# Designing a minibinder for a universal stress protein

The target is a universal stress protein from Chloroflexota.

Target sequence: MALFGRFQMINKILVPLDGSEFAERVLPFAQELGAKLNAQLMLLWVLHPLIVMSDYDNESYRNLAAQEEIEAGSYLQARREELEEAGLKVNMTLLEGHVADAIVDMACQEEVDLIMMSTHGRSGPDRWIHGSVATKVLQQAPCPVFLVGKQNDGCQKT

Starting binder: DDDEDGLEFSSSVELVEIGDEIRVKATMNLRDSNGDRYRIDLVMEVDDDYEENREEIIAPARELIDQLLELLFDDIEIIQ

A model of the two together, with the target as the first chain:
């Protein structure tokens, strides 16, 4: 309870994103809490690890990695601009590595007060409460974790 | 305007096992004014003596989820 007794002192909120509409479901909640608490939002995209080996297709792999980095940077910049127009303090970070480990490590290193994320991301749409990334984060996070998901999401199409 | 947040509102707080760790999980199910349904979980660490202090963990966690929901949804009344 000691960690949670500091709820009104939330100054840094970590928001992992991966460009999917599922991960983006957290953004309206992060925007509202960030504004109400006057907290900084820290947007994070974890790039796939670059494994450079002397294999054929090494150049193609580097090109795909470069494309992901450009995509992630452009995406985060656009989200940052939207949130800053709404009056929030926002920064953005790209990290390379395993997603759950990178989230936990950044939360520790930056002394993040709250992690806000969706229950699933790029892997697929469903109401499953905890994907493998979310489960690992919940096991290891040094701070409270706010998870958001949609119930019965697969049937919402109009 | 017409703000009907919390039309379908339910909440719970429980101790859960995630991997090898015990956590307190506060869960809220709600529907926004567009009809979209959400589940919000707030998950926190608990002390090693959680079995002996269950009510001392559950009540504060419920208070925190209620405070969080009040910040997110100004017009909702938080039910104890």
């Amino acid at each position: 309870m000691a960690l949670f007794g500091r709820f009104q002192m939330i100054n840094k909120i970590l928001v992992p994103l991966d460009g999917s509409e599922f991960a983006e479901r957290v953004l309206p909640f992060a925007q509202e809490l960030g504004a109400k608490l006057n907290a900084q939002l820290m947007l994070l995209w974890v790039l796939h690890p670059l494994i450079v080996m002397s294999d054929y297709d090494n150049e193609s792999y580097r090109n795909l990695a470069a494309q992901e980095e450009i995509e992630a940077g452009s995406y985060l910049q656009a989200r940052r601009e939207e949130l800053e127009e709404a009056g929030l303090k926002v920064n953005m970070t790209l990290l390379e590595g395993h997603v759950a480990d990178a989230i936990v490590d950044m939360a520790c290193q930056e002394e993040v007060d709250l992690i806000m994320m969706s229950t699933h991301g790029r892997s697929g749409p469903d109401r499953w409460i905890h994907g493998s990334v979310a489960t690992k984060v919940l096991q290891q996070a040094p701070c409270p974790v706010f998870l958001v998901g949609k119930q019965n999401d697969g049937c919402q199409k109009t | 305007d017409d703000d009907e947040d919390g039309l379908e509102f339910s909440s719970s707080v429980e101790l859960v096992e995630i991997g090898d760790e015990i956590r307190v999980k506060a869960t809220m199910n709600l529907r926004d004014s567009n009809g979209d349904r959400y589940r919000i979980d707030l998950v926190m660490e608990v002390d090693d003596d959680y079995e002996e202090n269950r009510e001392e963990i559950i009540a504060p966690a419920r208070e925190l989820i209620d405070q969080l929901l009040e910040l997110l949804f100004d017009d909702i009344e938080i039910i104890q």

Every structure and every effect on binding described here comes from computation rather than experiment.

## 1. Y38W and D47P

Binder Tyr38 rests against target Phe29 and Lys150, while loop residue Asp47 has no lasting contact. What do tryptophan and proline do in their places?

Predicted affinity is higher, and this mutant becomes the reference. Trp38 additionally reaches target Arg25 and Val148, although binder Asn29 loses its hydrogen bond to target Gln151. The broader ring plausibly helps, but Pro47, still without steady contact, could also contribute.

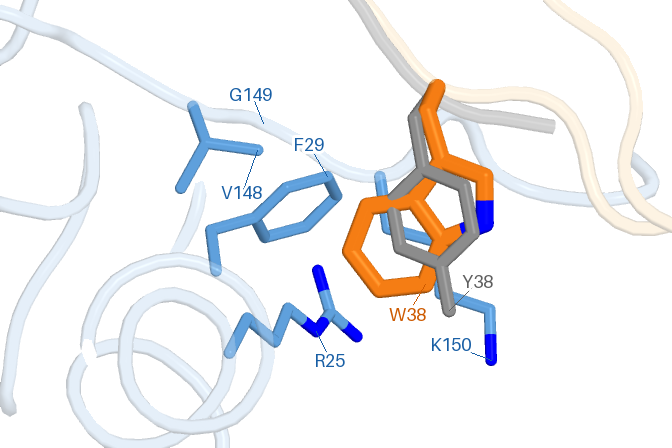
Y38W beside target Arg25, Phe29, Val148 and Lys150, with the old side chain gray, the new one orange and target residues blue. Here and below, any dashes link polar atoms that lie close in one sampled model; some don't hold up in repeat predictions, and the text doesn't count them.

## 2. W38N and I57W

What if strand residue Trp38, spanning target Arg25, Phe29, Val148 and Lys150, becomes asparagine, while the noncontacting helix residue Ile57 becomes tryptophan?

The modelled interaction gets weaker. Asn38 only grazes the target, and Trp57's new contact with target Leu3 apparently cannot replace the lost aromatic packing.

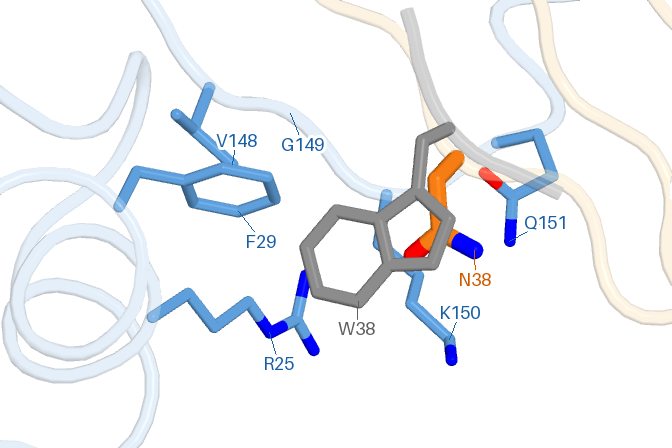
W38N with target Arg25, Phe29, Val148 and Lys150.

## 3. R39Y and A61L

Binder Arg39 shares a backbone hydrogen bond with target Gly149, and Ala61 stays off the interface. Do tyrosine and leucine suit these sites?

The mutant ranks lower. Tyr39 keeps that bond, meets target Thr119 and Gly121, and hydrogen-bonds to the His120 backbone, while Leu61 contacts nothing on the target. The binder also shifts, so these additions may come at the expense of overall fit.

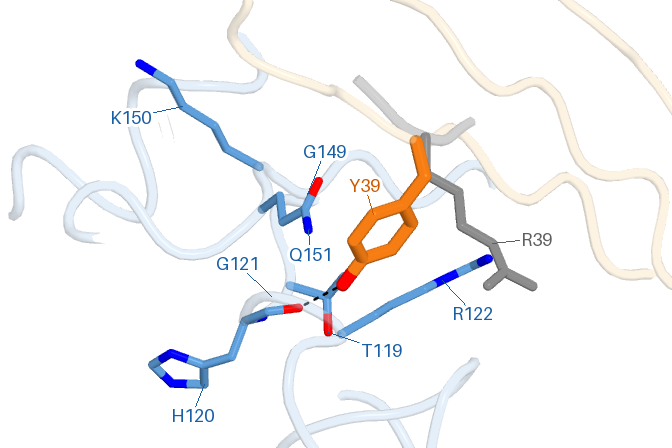
R39Y near target Thr119, His120, Gly121 and Gly149.

## 4. R23K, K25M, W38Y and E45S

Binder Arg23, Lys25 and Glu45 merely brush the target, near Gln139, Ile129 and Leu3 respectively. What follows from substituting them while returning the well-packed Trp38 to tyrosine?

Predicted affinity is about unchanged, and the reference stays. Tyr38 retains only target Lys150, but Lys23 settles against target Gln139 and binder Asn29 regains its hydrogen bond. These gains may offset the smaller ring.

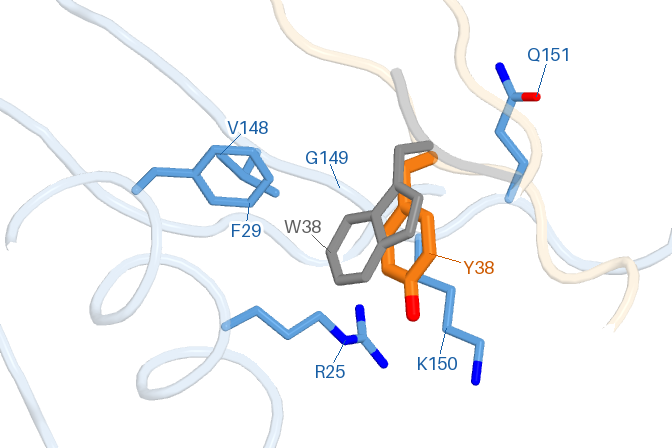
W38Y with target Arg25, Phe29, Val148 and Lys150.

## 5. L42Y and M44G

On the binder's interface strand, Leu42 lies against target Phe146 and Met44 against Pro144. How does enlarging one and removing the other side chain play out?

The pair is computed to be unfavorable. Tyr42 contacts target Pro144 instead of Phe146, Gly44 hardly reaches Pro144, and binder Leu71 loses target Phe7, Leu33 and Leu37. Disturbed nonpolar packing is the likely cost.

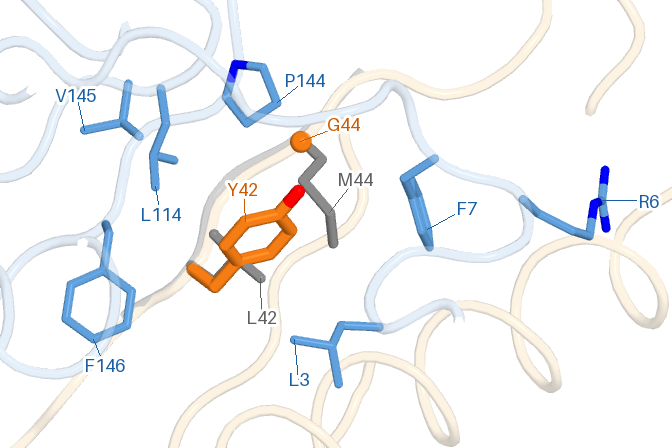
L42Y and M44G near target Phe7, Pro144 and Phe146.

## 6. R23V, D41N, Q67R and D74S

Binder Arg23 skims target Gln139, Asp41 pairs with the Leu147 backbone, and Gln67 leans on Phe7. Asp74 forms a salt bridge with target Lys36 but sits near the like-charged Glu32. What do these substitutions do together?

Predicted affinity is lower. Asn41 preserves the backbone bond, but Val23 and Arg67 make no steady contact, Ser74 gives up the salt bridge, and binder Leu71 leaves target Phe7. The losses may add up.

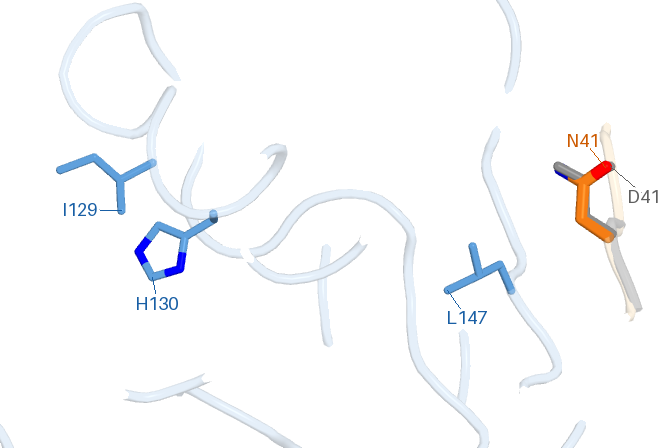
D41N beside target Ile129, His130 and Leu147.

## 7. R37Q and L42V

Binder Arg37 touches target Gln151 and bonds to its backbone, while Leu42 meets target Phe146. Can shorter side chains serve?

The modelled interaction holds roughly steady, leaving the reference in place. Gln37 and Val42 keep those contacts. Backbone pairing needs no positive charge, and valine is a nonpolar residue well suited to strands, which may explain the tolerance.

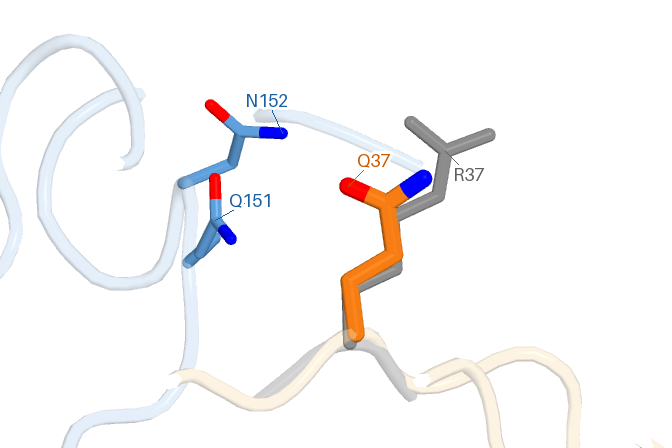
R37Q next to target Gln151 and Asn152.

## 8. D41N, M44H, E45D and P60K

Binder Asp41 bonds to the backbone of target Leu147, Met44 covers Pro144, Glu45 grazes Leu3, and Pro60 touches Phe4. How does this set of substitutions fare?

It ranks level with the reference and is not kept. Asn41, His44 and Lys60 retain their partners, and Asp45 adds a salt bridge to target Arg6 without evident net benefit. D41N therefore seems an unlikely cause of mutant 6's decline.

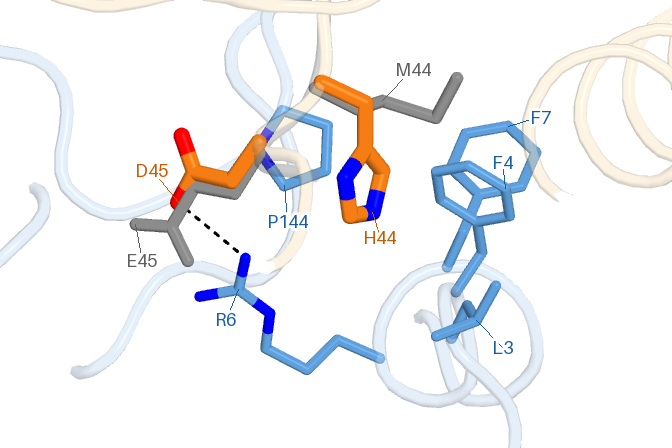
M44H and E45D among target Leu3, Phe4, Arg6 and Pro144.

## 9. W38F, E45D, L64I and L71F

Binder Glu45 and Leu64 lightly touch target Leu3, and Leu71 nestles among target Phe7, Leu33, Lys36 and Leu37. What if all three change and Trp38, which covers target Arg25 and Val148, becomes phenylalanine?

The mutant ranks lower. Phe71 keeps leucine's partners and Ile64 engages target Leu3 and Phe4, but Phe38 misses target Arg25 and Val148. The smaller ring may contribute, though mutant 4 shows that such a loss need not lower the ranking.

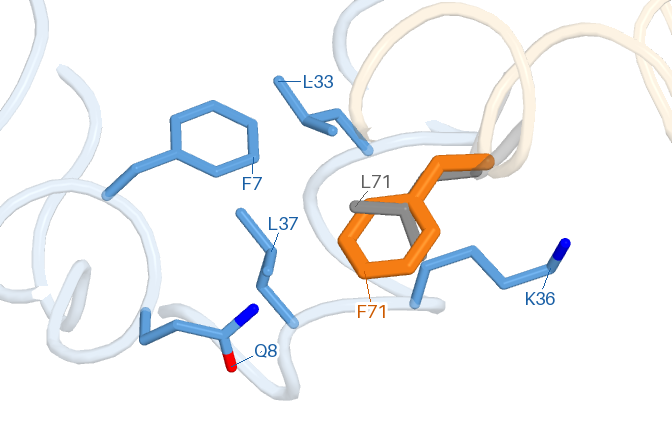
L71F among target Phe7, Leu33, Lys36 and Leu37.

## 10. I40L, D41G, A61P and L72Q

Binder Ile40 and Leu72 both press on target Phe29 and Phe146, Asp41 pairs with target Leu147, and Ala61 is a noncontacting helix residue. What is the effect of substituting them all?

Predicted affinity is far lower. Leu40 and Gly41 keep their contacts, but Gln72 only brushes target Glu32, the binder moves, and its Leu71 loses much of its hold. Polar glutamine probably suits this greasy patch poorly, and proline may distort the helix.

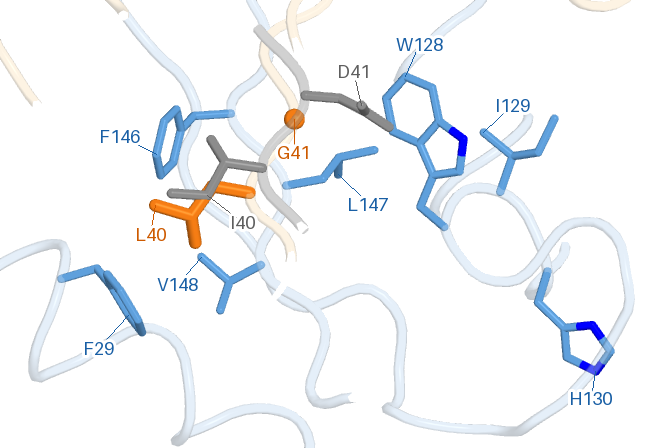
I40L and D41G with target Phe29, Phe146, Leu147 and Val148.

## 11. D41P, M44V, E45Y and D74E

Binder Asp41 bonds to the backbone of target Leu147, Met44 meets Pro144, Glu45 skims Leu3, and Asp74 pairs with Lys36. How does the complex respond to these replacements?

The mutant ranks far lower, and no reliable binding arrangement emerges. With no contacts to read, Pro41 is only a suspect: unlike asparagine or glycine, it lacks the backbone NH used in strand pairing.

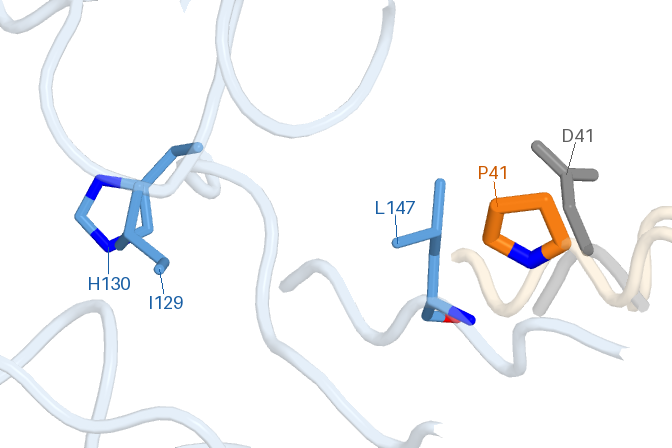
D41P with target Ile129, His130 and Leu147.

## 12. R23I and L68V

Binder Arg23 lightly contacts target Leu138, Gln139 and Ala141, while Leu68 reaches from the helix to target Phe7, Leu33 and Phe146. What do isoleucine and valine offer here?

The modelled interaction gets weaker. Ile23 has no stable partner, and Val68 retains only target Phe7. Valine is probably too short to span this hydrophobic patch.

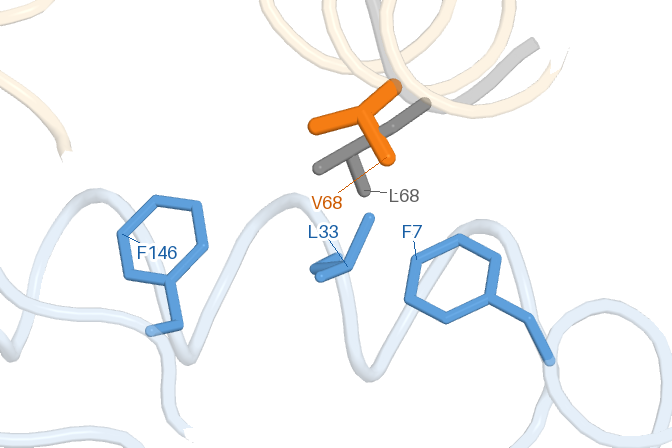
L68V facing target Phe7, Leu33 and Phe146.

## 13. D36W, L42P, L71Y and F73D

Binder Asp36 forms a salt bridge with target Lys150, Leu42 meets Phe146, Leu71 lies against Leu33 and Leu37, and Phe73 grazes Phe29. What comes of changing them together?

The combination is computed to be strongly unfavorable, and the binder cannot be placed with confidence. Pro42 could disrupt the interface strand, but the other substitutions may share responsibility.

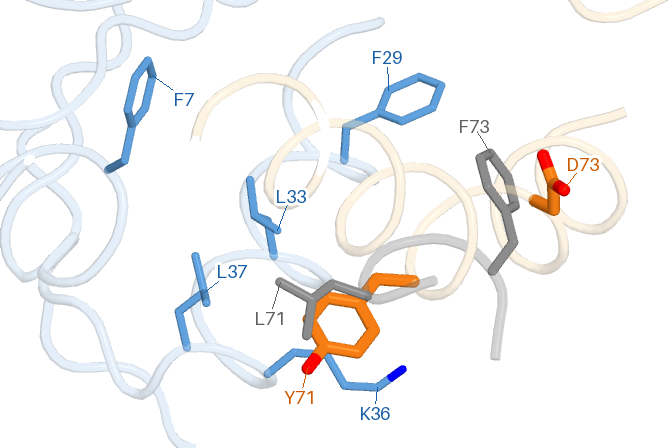
L71Y and F73D with target Phe7, Phe29, Leu33, Lys36 and Leu37.

## 14. G19D, P60I, L68R and L72I

Binder Gly19 brushes target Gln139, Pro60 touches Phe4, and Leu68 and Leu72 share Leu33 and Phe146. Where does this mutant land?

It ranks lower. Asp19 settles on target Gln139 and Ile72 keeps leucine's nonpolar partners, but Ile60 loosens from target Phe4 and Arg68 abandons target Phe7, Leu33 and Phe146. A charged side chain likely fits that patch badly.

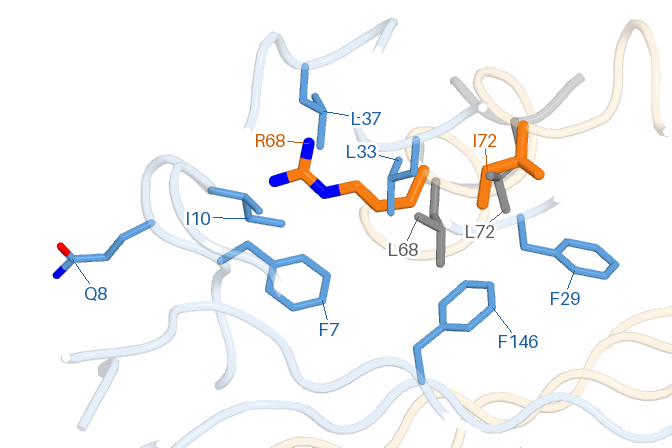
L72I and L68R near target Phe7, Phe29, Leu33 and Phe146.

## 15. D36E and L72P

Binder Asp36 pairs with the charge of target Lys150, and Leu72 contacts target Phe29, Glu32, Leu33 and Phe146. What happens with glutamate and proline?

Predicted affinity is lower. Glu36 still touches target Lys150 but forms no salt bridge, Pro72 loses contact, and the binder shifts, loosening its Leu71. Proline plausibly both removes packing and disturbs the helix.

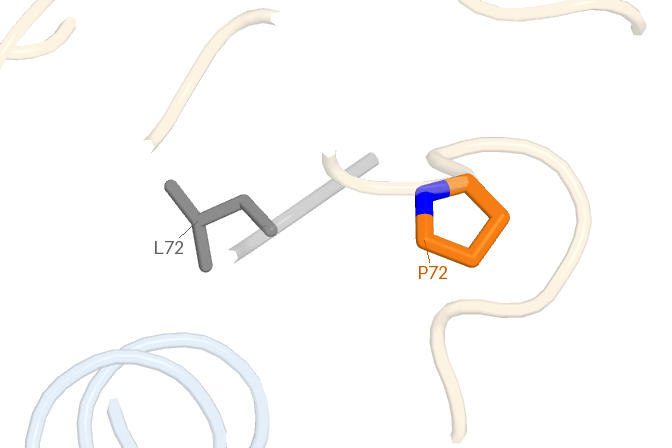
L72P with the old binder overlaid on the new pose, where no target residue is near enough to be drawn.

## 16. L64A and L68M

Binder Leu64 skims target Leu3 and Phe7, while Leu68 sits firmly against target Phe7, Leu33 and Phe146. How do alanine and methionine compare?

Predicted affinity hardly moves, so the reference remains. Ala64 rests on target Phe7, and Met68 keeps all of leucine's partners. Methionine seems to supply the nonpolar reach that valine and arginine cannot.

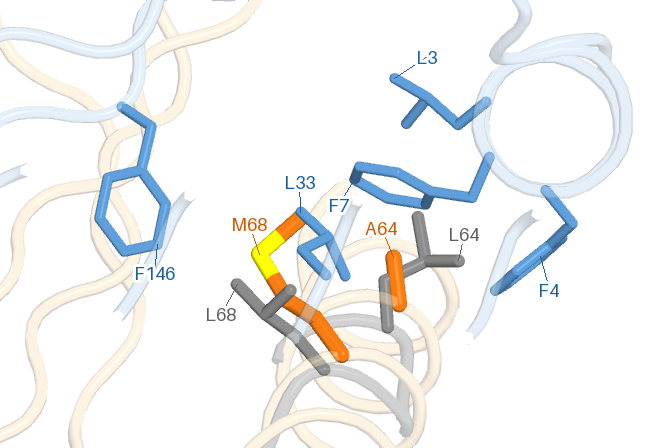
L68M and L64A with target Phe4, Phe7, Leu33 and Phe146.

## 17. A26M, Y50M, L64M and Q67E

Binder Ala26 and Tyr50 have no steady target contact, Leu64 grazes target Leu3 and Phe7, and Gln67 leans on Phe7. What do three methionines and a glutamate bring?

The modelled interaction gets stronger, and this mutant becomes the reference. Met64 lies against target Phe4 and Phe7, Glu67 keeps Phe7, and Met26 and Met50 stay off the interface. Flexible methionine may fit the aromatic rings better, but no mutant isolates its effect.

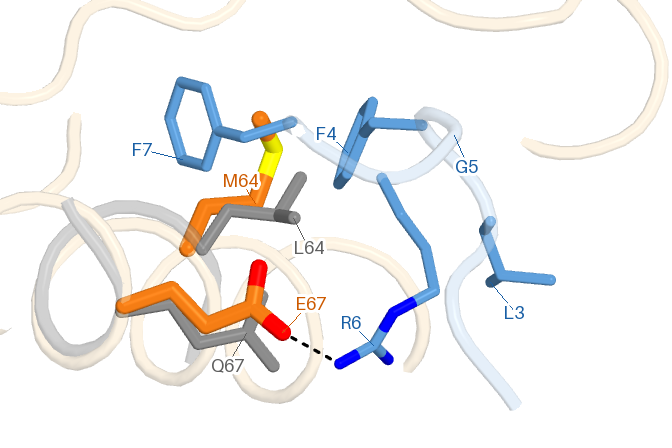
L64M and Q67E beside target Leu3, Phe4, Arg6 and Phe7.

## The resulting design

Mutant 17 is the best overall, with a confidently modelled interface and far higher predicted affinity than the start. It carries A26M, Y38W, D47P, Y50M, L64M and Q67E.

Final binder: DDDEDGLEFSSSVELVEIGDEIRVKMTMNLRDSNGDRWRIDLVMEVPDDMEENREEIIAPAREMIDELLELLFDDIEIIQ

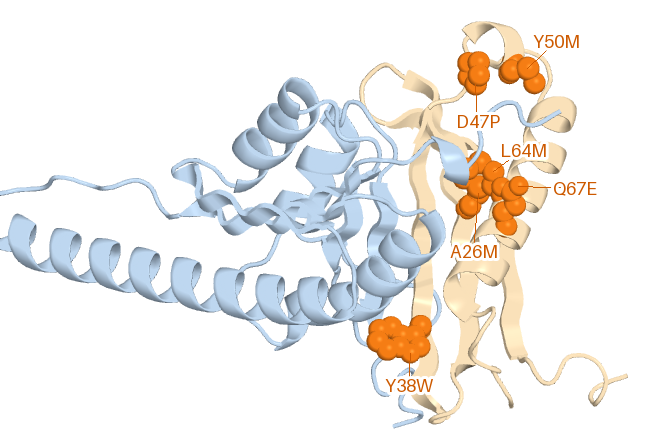
The final complex, with the target pale blue, the binder pale orange and side chains that differ from the start as orange spheres.

## What the predictions favor

The predictions favor a binder strand whose residues 37, 39, 41 and 43 pair with the backbones of target Gln151, Gly149, Leu147 and Val145. Along it, they prefer tryptophan at 38, aliphatic side chains at 40 and 42 over target Phe146, and methionine or histidine at 44 to cover target Pro144. Binder Asp36 supplies a salt bridge to target Lys150.

The binder helix covers the target's hydrophobic surface at Phe4, Phe7, Phe29, Leu33, Leu37 and Phe146. The favored residues are leucine or methionine at 68, leucine at 71 and 72, and, more tentatively, methionine at 64.

Although the evidence comes from combined substitutions, the predictions advise against proline in the pairing strand or at 72, a small polar residue at 38, a short or charged one at 68, and a polar one at 72.